Biochemist: The target is the sigma-54 factor interaction domain of the Nif-specific regulatory protein from Sinorhizobium fredii.

Target sequence: IVGESPALRQVVESVKVVAQTNSAVLLRGESGTGKEFFAKAIHELSPRRKKPFVKLNCAALSAGVLESELFGHEKGAFTGAISQRAGRFELADGGTLLLDEIGEISPAFQAKLLRVLQEGELERVGGTKTLKVDVRLICATNKDLETAVAEGEFRADLYYRINVVPLFLPPLRERNGDIPRLAKVFLDRFNRENNRNLEFTPAALEILSRCKFPGNVRELENCVRRTAT

Starting minibinder sequence: RNPFGKDSPEYKALLERAKEVLREWLGDDDEVLEAFEKVFDTDDEDELLIGFIIMLQMIDDYEEENQ

Computed backbone of the complex, before any changes:
Amino acid sequence: IVGESPALRQVVESVKVVAQTNSAVLLRGESGTGKEFFAKAIHELSPRRKKPFVKLNCAALSAGVLESELFGHEKGAFTGAISQRAGRFELADGGTLLLDEIGEISPAFQAKLLRVLQEGELERVGGTKTLKVDVRLICATNKDLETAVAEGEFRADLYYRINVVPLFLPPLRERNGDIPRLAKVFLDRFNRENNRNLEFTPAALEILSRCKFPGNVRELENCVRRTAT
Amino acid sequence: RNPFGKDSPEYKALLERAKEVLREWLGDDDEVLEAFEKVFDTDDEDELLIGFIIMLQMIDDYEEENQ
């Protein structure tokens, strides 16, 4: 690379290359850096592009629900398990699975995940039948996994299984010229959601253009919502 | 809902510009360009917004690269 390449160019080039491999990918970056976008890009550029792309946010669910979502369950596996359900690993068989916020999983869950990654085999919650899966794994995190490993909160063996190809995503920073466009998008969305016809005054636009939105689009959206109320 | 939904003229124009940037960065490979286009082509409003931001940043980075 001659001089300094733009950060997104480096990511896009890496995505093209890594997509052709079967290696696990670990997407690193702040919230709002487009980790899911690039996970989808890896899938669509890969030999598995005609197979399922399945995602699961590991922080969005309680530990028990997360286990059932990922591994599935048999009828009667727990209170409320009224029917058998296939898990996300099964749904992703032959395809790609994105595990978002992987740093948030419990130690017990880490052990179960490691076994699936080592053996390509899993059992549904409450079941005894071994199921075989072939899944291309992509993980995403904004957590310092290296510190978590050092502190014993994350298994080193799992870390090495998921951190085969790390990709570091730059923050998606709004430039001054982008702020008015983005603010208009958010205001139009707010107006539709609330049946309003608000418009920005020049003073409001000036105030918004001075805001700092480190690392994600959510902060700009929140700023627009606060300004509109 | 999204005033720049995937069918809007504004979104489509941005996508075509972003595809030109991708041609310059990755080469003129229709399968590669189609793969990225498919990632941008989503029904989820939050994903459309992220894609919109990514395309803007790609274009800005490309223009700086070529100044």

Structural biologist: Every structure and every effect on binding here is computed, not measured.

Biochemist: What do the binder mutations L56→Q and Q57→L do?

Structural biologist: Predicted affinity falls, so the start remains the running best. Both sit in helix 3. Glutamine 56 keeps leucine's contact with target R181 and adds L182, while leucine 57 stays against target L172, reaches D178 and makes a backbone hydrogen bond to R175. Elsewhere, binder K38 loses its salt bridge to target E44, but the contacts don't clearly explain the fall.

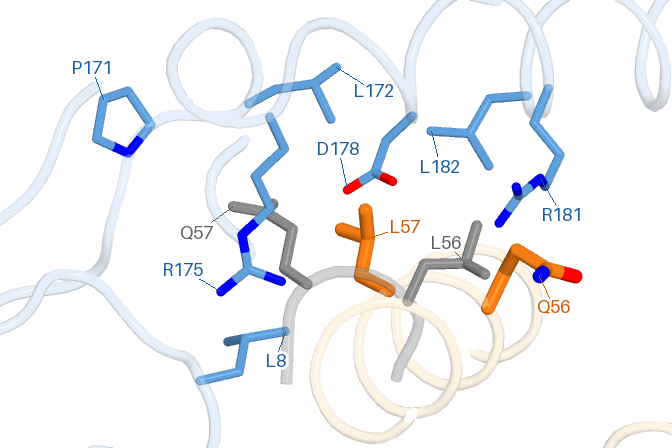
L56→Q and Q57→L near target L172, R175, D178, R181 and L182, with old side chains gray, new ones orange and target residues blue. Only one of the repeated predictions is pictured each time, with dashes for its possible hydrogen bonds; the text follows the consensus of the predictions, so the two can differ.

Biochemist: How about F36→V with D60→Y?

Structural biologist: The design ranks about the same and isn't kept. In helix 2, F36 lies against target V12, F37, A41 and L45, whereas the smaller valine finds no steady partner. Tyrosine 60 trades target R175 for L182 and removes a negative charge near target D178. Relieved repulsion might offset lost packing, though the pose also shifts.

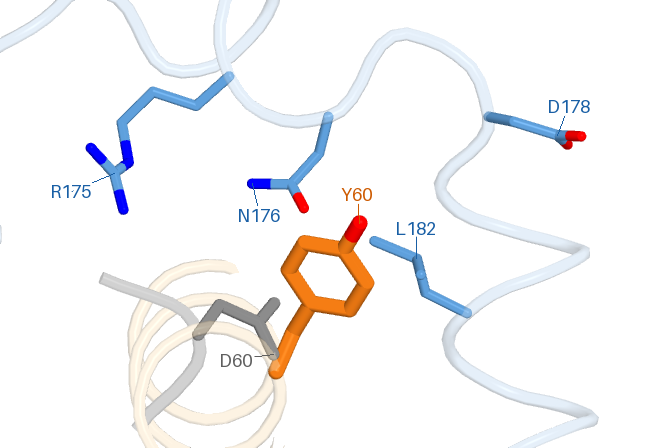
D60→Y with target R175, N176, D178 and L182.

Biochemist: And F40→M together with F52→I?

Structural biologist: Predicted affinity rises, and this becomes the running best. Methionine 40, in helix 2, preserves the contact with target F37, while isoleucine 52, in helix 3, gives up the one with target L182. Binder D29 gains a salt bridge to target K16. Flexible methionine may fit against F37 more easily than a rigid ring, but neither mutation can be credited separately.

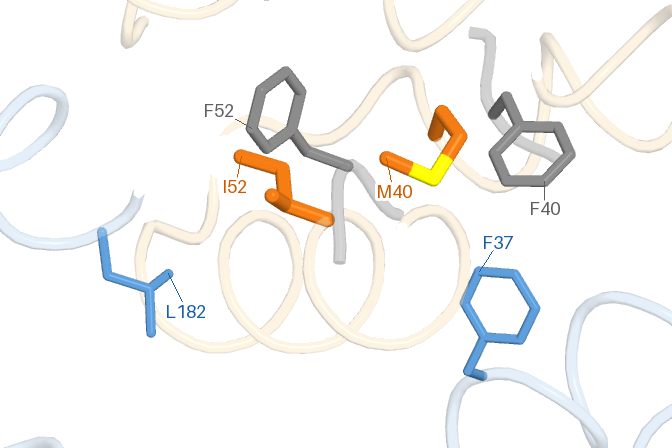
F40→M and F52→I with target F37 and L182.

Biochemist: With those carried forward, what does G5→Y do?

Structural biologist: It ranks worse. This loop glycine only grazes target R192, whereas tyrosine lies across target V185, F186 and R189. Meanwhile, binder V32 loses target L45 and binder V39 loses target E44, so the loop's new contacts may come at the expense of helix 2.

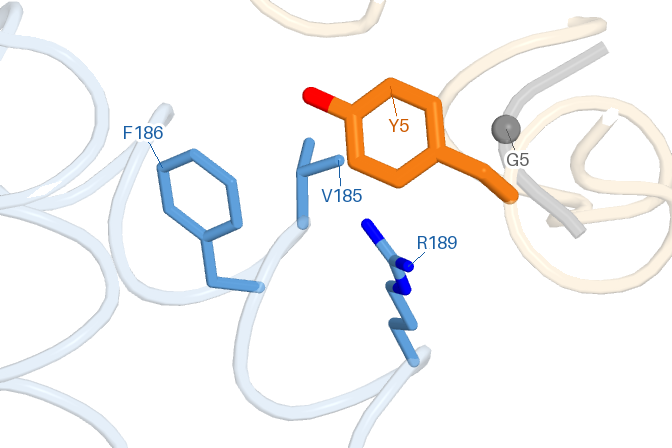
G5→Y with target V185, F186 and R189.

Biochemist: What happens with W25→Y and V39→L?

Structural biologist: Predicted affinity falls steeply, and the binder can't be placed reliably. In the running best, W25 in helix 1 rests on target R9 and V12, and V39 in helix 2 sits among target F37, K40, A41 and E44. Shrinking the first or enlarging the second could spoil the fit.

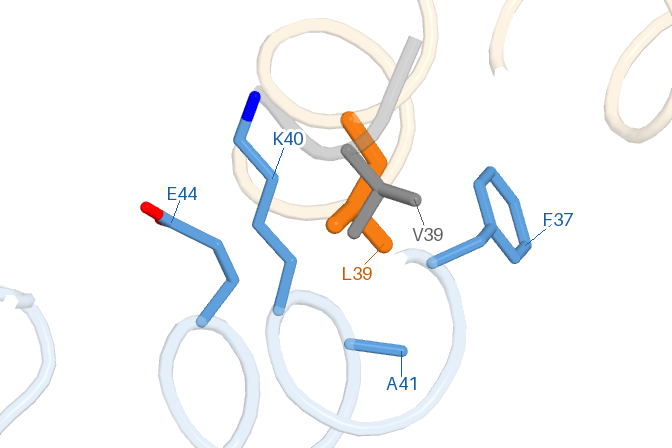
V39→L with target F37, K40, A41 and E44, the old binder laid onto the new pose.

Biochemist: What about L49→V plus I54→M?

Structural biologist: That design ranks far worse, with no dependable binding arrangement. Both positions supply hydrophobic contacts from helix 3: L49 to target F186 and V217, and I54 to target F37 and F38. Valine has less reach and methionine lacks isoleucine's branching, so either could fit poorly despite being nonpolar.

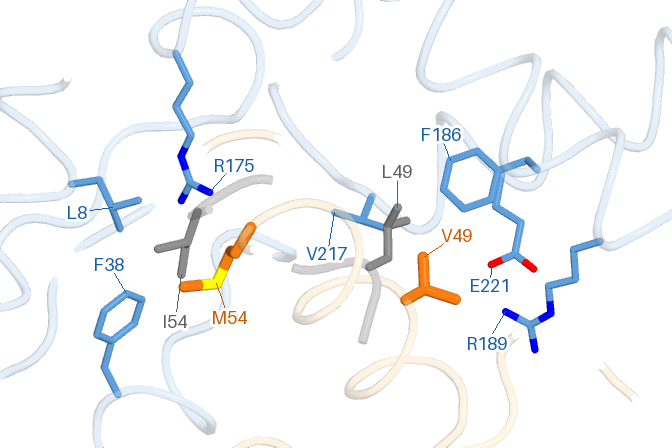
L49→V and I54→M with target residues including F38, F186 and V217.

Biochemist: And L49→I alone?

Structural biologist: Predicted affinity is essentially unchanged, so leucine stays. Isoleucine retains target V217 but loses F186, while binder P3 picks up target R189, E221 and R225. The position appears to tolerate different branching at the same size.

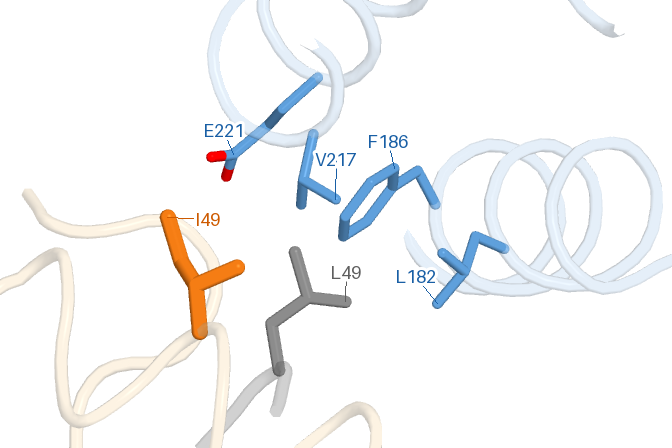
L49→I with target L182, F186, V217 and E221.

Biochemist: How does V39→A with L56→Q fare?

Structural biologist: It ranks about level with the running best and isn't carried forward. Alanine still meets target F37, K40 and A41, though no longer E44, and position 56 moves from target R181 to N176. Valine's extra bulk seems dispensable, unless the mutations compensate for each other.

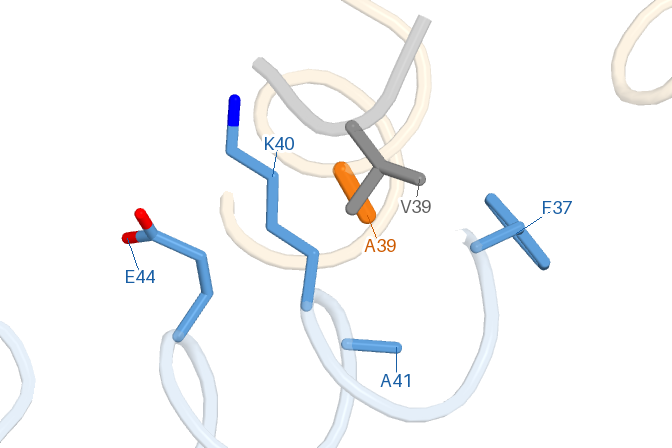
V39→A with target F37, K40, A41 and E44.

Biochemist: What does V39→L do by itself?

Structural biologist: Predicted affinity falls. Leucine touches target F37, K40, A41 and E44 just as valine does, but the pose shifts and binder F36 loses target F37. My inference is that the helices approach closely here, and a longer side chain pushes the binder out of position.

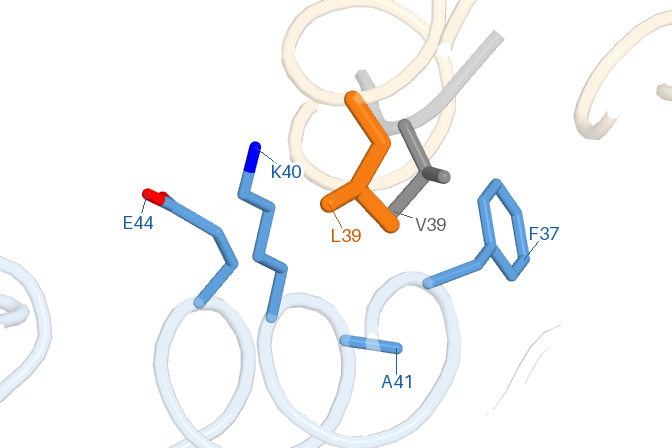
V39→L beside target F37, K40, A41 and E44.

Biochemist: And W25→Y with Q57→A?

Structural biologist: The design ranks far worse, and its placement is too uncertain to read new contacts. Tyrosine offers less ring surface where tryptophan meets target R9 and V12, and alanine removes most of the side chain that meets target L172. Either loss could matter.

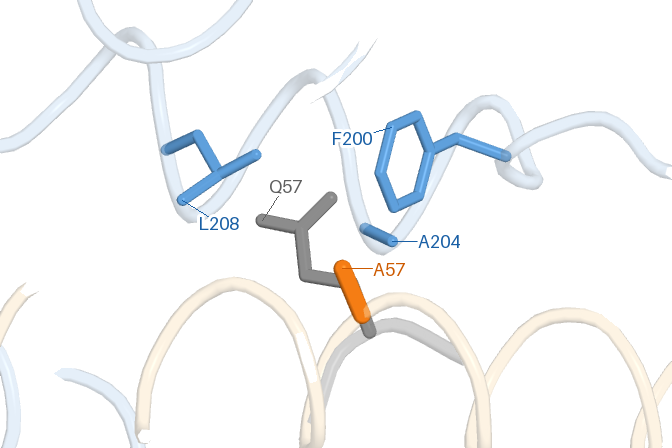
Q57→A with target F200, A204 and L208, the old binder laid onto the new pose.

Biochemist: What if Q57→A comes with E65→K?

Structural biologist: There is a large fall in predicted affinity, and no trustworthy pose. Besides shortening the side chain next to target L172, this reverses the charge of binder E65, which forms a salt bridge with target R9. Lysine could repel that arginine, but its effect can't be separated from alanine's.

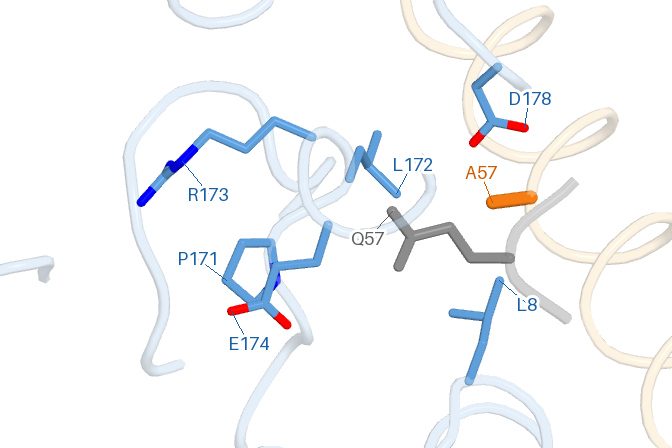
Q57→A with target L8, P171, L172, R173, E174 and D178.

Biochemist: How about combining V39→L and L49→I?

Structural biologist: The combination ranks worse. Isoleucine 49 adds target L182 and V185 to F186 and V217, but leucine 39 loses target E44, and binder F36 again parts from target F37. Given the single mutations, leucine 39 is the likelier cause.

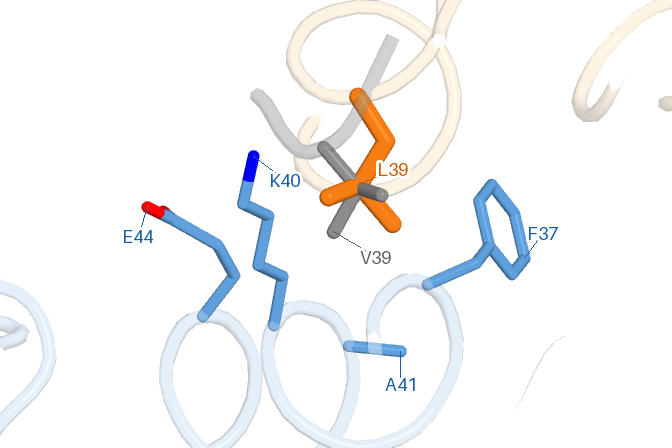
V39→L among target F37, K40, A41 and E44.

Biochemist: And W25→Y paired with Q57→L?

Structural biologist: Predicted affinity falls sharply. With the binder's location unresolved, I can't say whether tyrosine keeps target R9 and V12, or leucine keeps target L172. Each mutation has already appeared in a poorer design, though never alone.

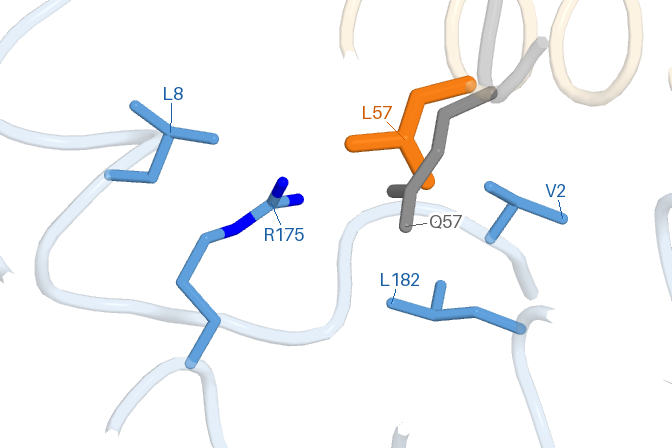
Q57→L with target V2, L8, R175 and L182, the old binder laid onto the new pose.

Biochemist: What does W25→Y do on its own?

Structural biologist: It ranks far worse, again without a reliable placement. This mutation alone could therefore account for the large falls in the pairs containing it. Tryptophan's broad indole probably covers target V12 and the aliphatic stem of R9 in a way that tyrosine's smaller ring can't.

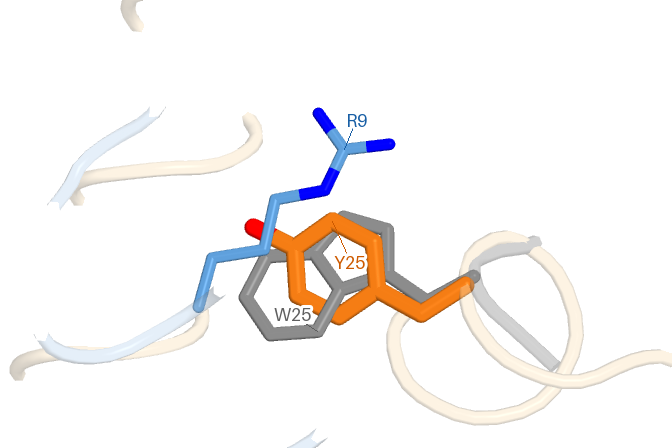
W25→Y with target R9, the old binder laid onto the new pose.

Biochemist: What about I53→S and E65→W?

Structural biologist: The ranking hardly moves, and neither is kept. In helix 3, serine 53 exchanges hydrophobic contacts with target L172 and L182 for a hydrogen bond to R175. Tryptophan 65 gives up the salt bridge to target R9 and lies along target G3, E4, S5 and P6. The pose shifts, and gains may balance losses.

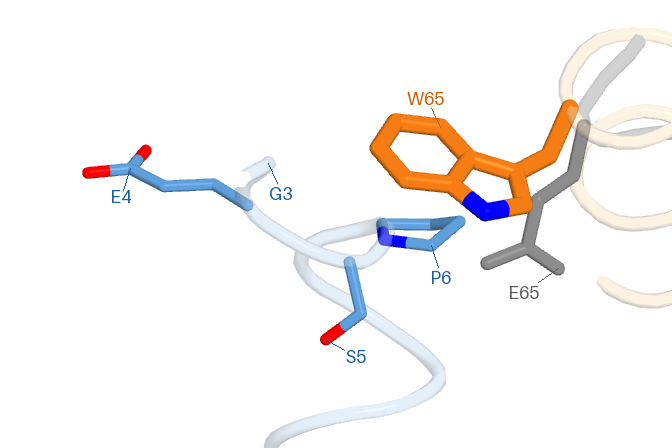
E65→W with target G3, E4, S5 and P6, the old binder laid onto the new pose.

Biochemist: How does W25→D with D41→Q turn out?

Structural biologist: Predicted affinity falls a long way, leaving no credible pose. Binder D41 is a loop residue with no steady target partner in the running best, so suspicion rests on position 25. A small, charged aspartate seems a poor substitute for an indole against target V12, even with target R9 nearby.

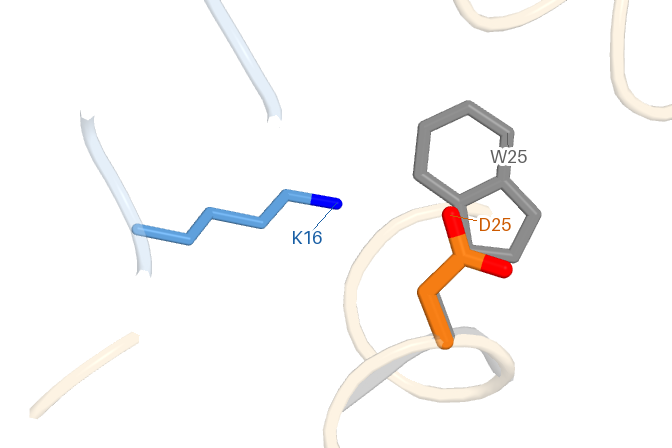
W25→D with target K16, the old binder laid onto the new pose.

Biochemist: And I53→A?

Structural biologist: It ranks slightly better and becomes the running best. Isoleucine presses against target L172 and L182, whereas alanine only brushes L172 and R175. The pose shifts, bringing binder Q57 onto target L8 and switching binder E45's salt bridge from target R189 to R218. Less bulk may let helix 3 settle more favorably.

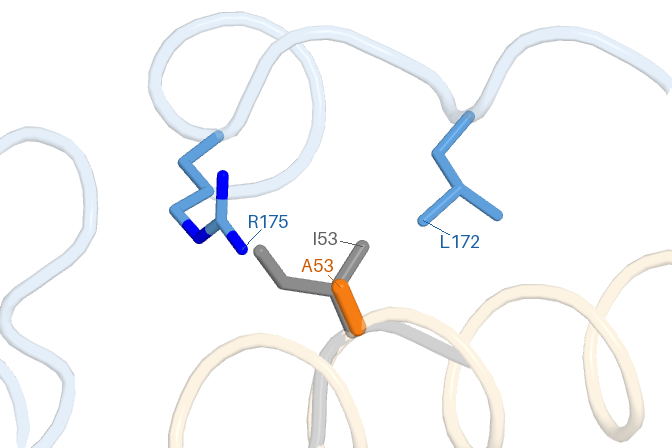
I53→A with target L172 and R175, the old binder laid onto the new pose.

Biochemist: On that background, what do V39→A and D61→E do?

Structural biologist: Predicted affinity rises slightly, and both are kept. Alanine 39 retains target F37, K40 and A41 but loses E44. Aspartate 61 only skims target L8 and R173, while the longer glutamate lies against target A7 and L8 and hydrogen bonds to the backbone of L8 and R9. Backbone amides at the start of a helix generally suit a carboxylate. The pose shifts too, and binder L22 and F36 gain target V12, so I can't assign the rise to either mutation.

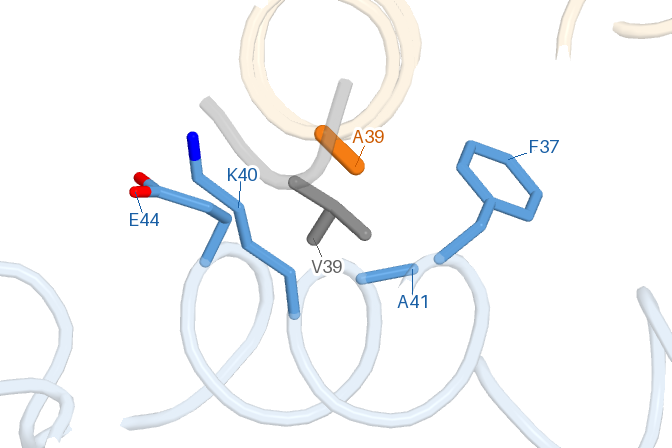
V39→A beside target F37, K40, A41 and E44.

Biochemist: Which design is best overall?

Structural biologist: That one, carrying V39→A, F40→M, F52→I, I53→A and D61→E. It ranks far better than the start, and its interface is predicted with confidence.

Its sequence: RNPFGKDSPEYKALLERAKEVLREWLGDDDEVLEAFEKAMDTDDEDELLIGIAIMLQMIDEYEEENQ

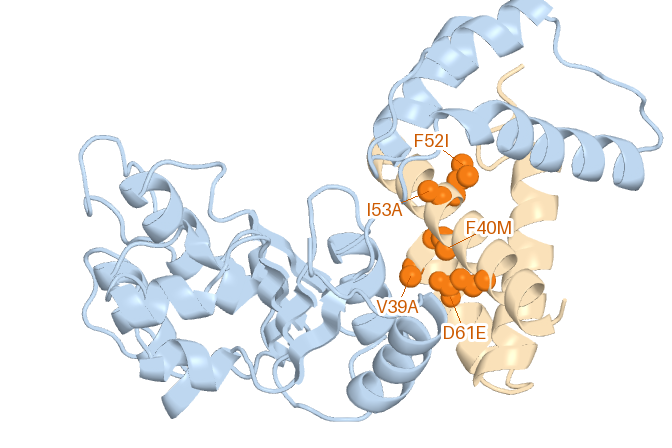
The whole final complex, with the target pale blue, the binder pale orange and side chains that differ from the start as orange spheres.

Biochemist: So what does this target want from a binder?

Structural biologist: The predictions favor hydrophobic coverage of the target helices bearing L8 and V12, and F37, F38 and L45. The clearest preference is tryptophan at binder position 25, which ends up against target L8 and R9, with binder L22 and L26 covering target V12. Binder F36, M40 and I54 gather around target F37, although none is varied alone, and F36 can be lost without a fall when D60→Y comes with it.

They also favor small side chains where the helices seem to approach closely: alanine or valine at binder position 39, and, by a slight margin, alanine at 53. Position 49 accepts leucine or isoleucine. At the polar edge, the best design has binder E61 reaching the backbone of target L8 and R9, and binder E65 pairing with target R9, though that salt bridge appears replaceable.

The predictions argue against tyrosine or, probably, aspartate at binder position 25, leucine at 39 and tyrosine at 5. Replacing Q57 with alanine or leucine, E65→K, and L49→V with I54→M also look unfavorable, but that evidence comes only from paired mutations. Overall, they favor side chains that fit the available space over those that simply touch more of the target.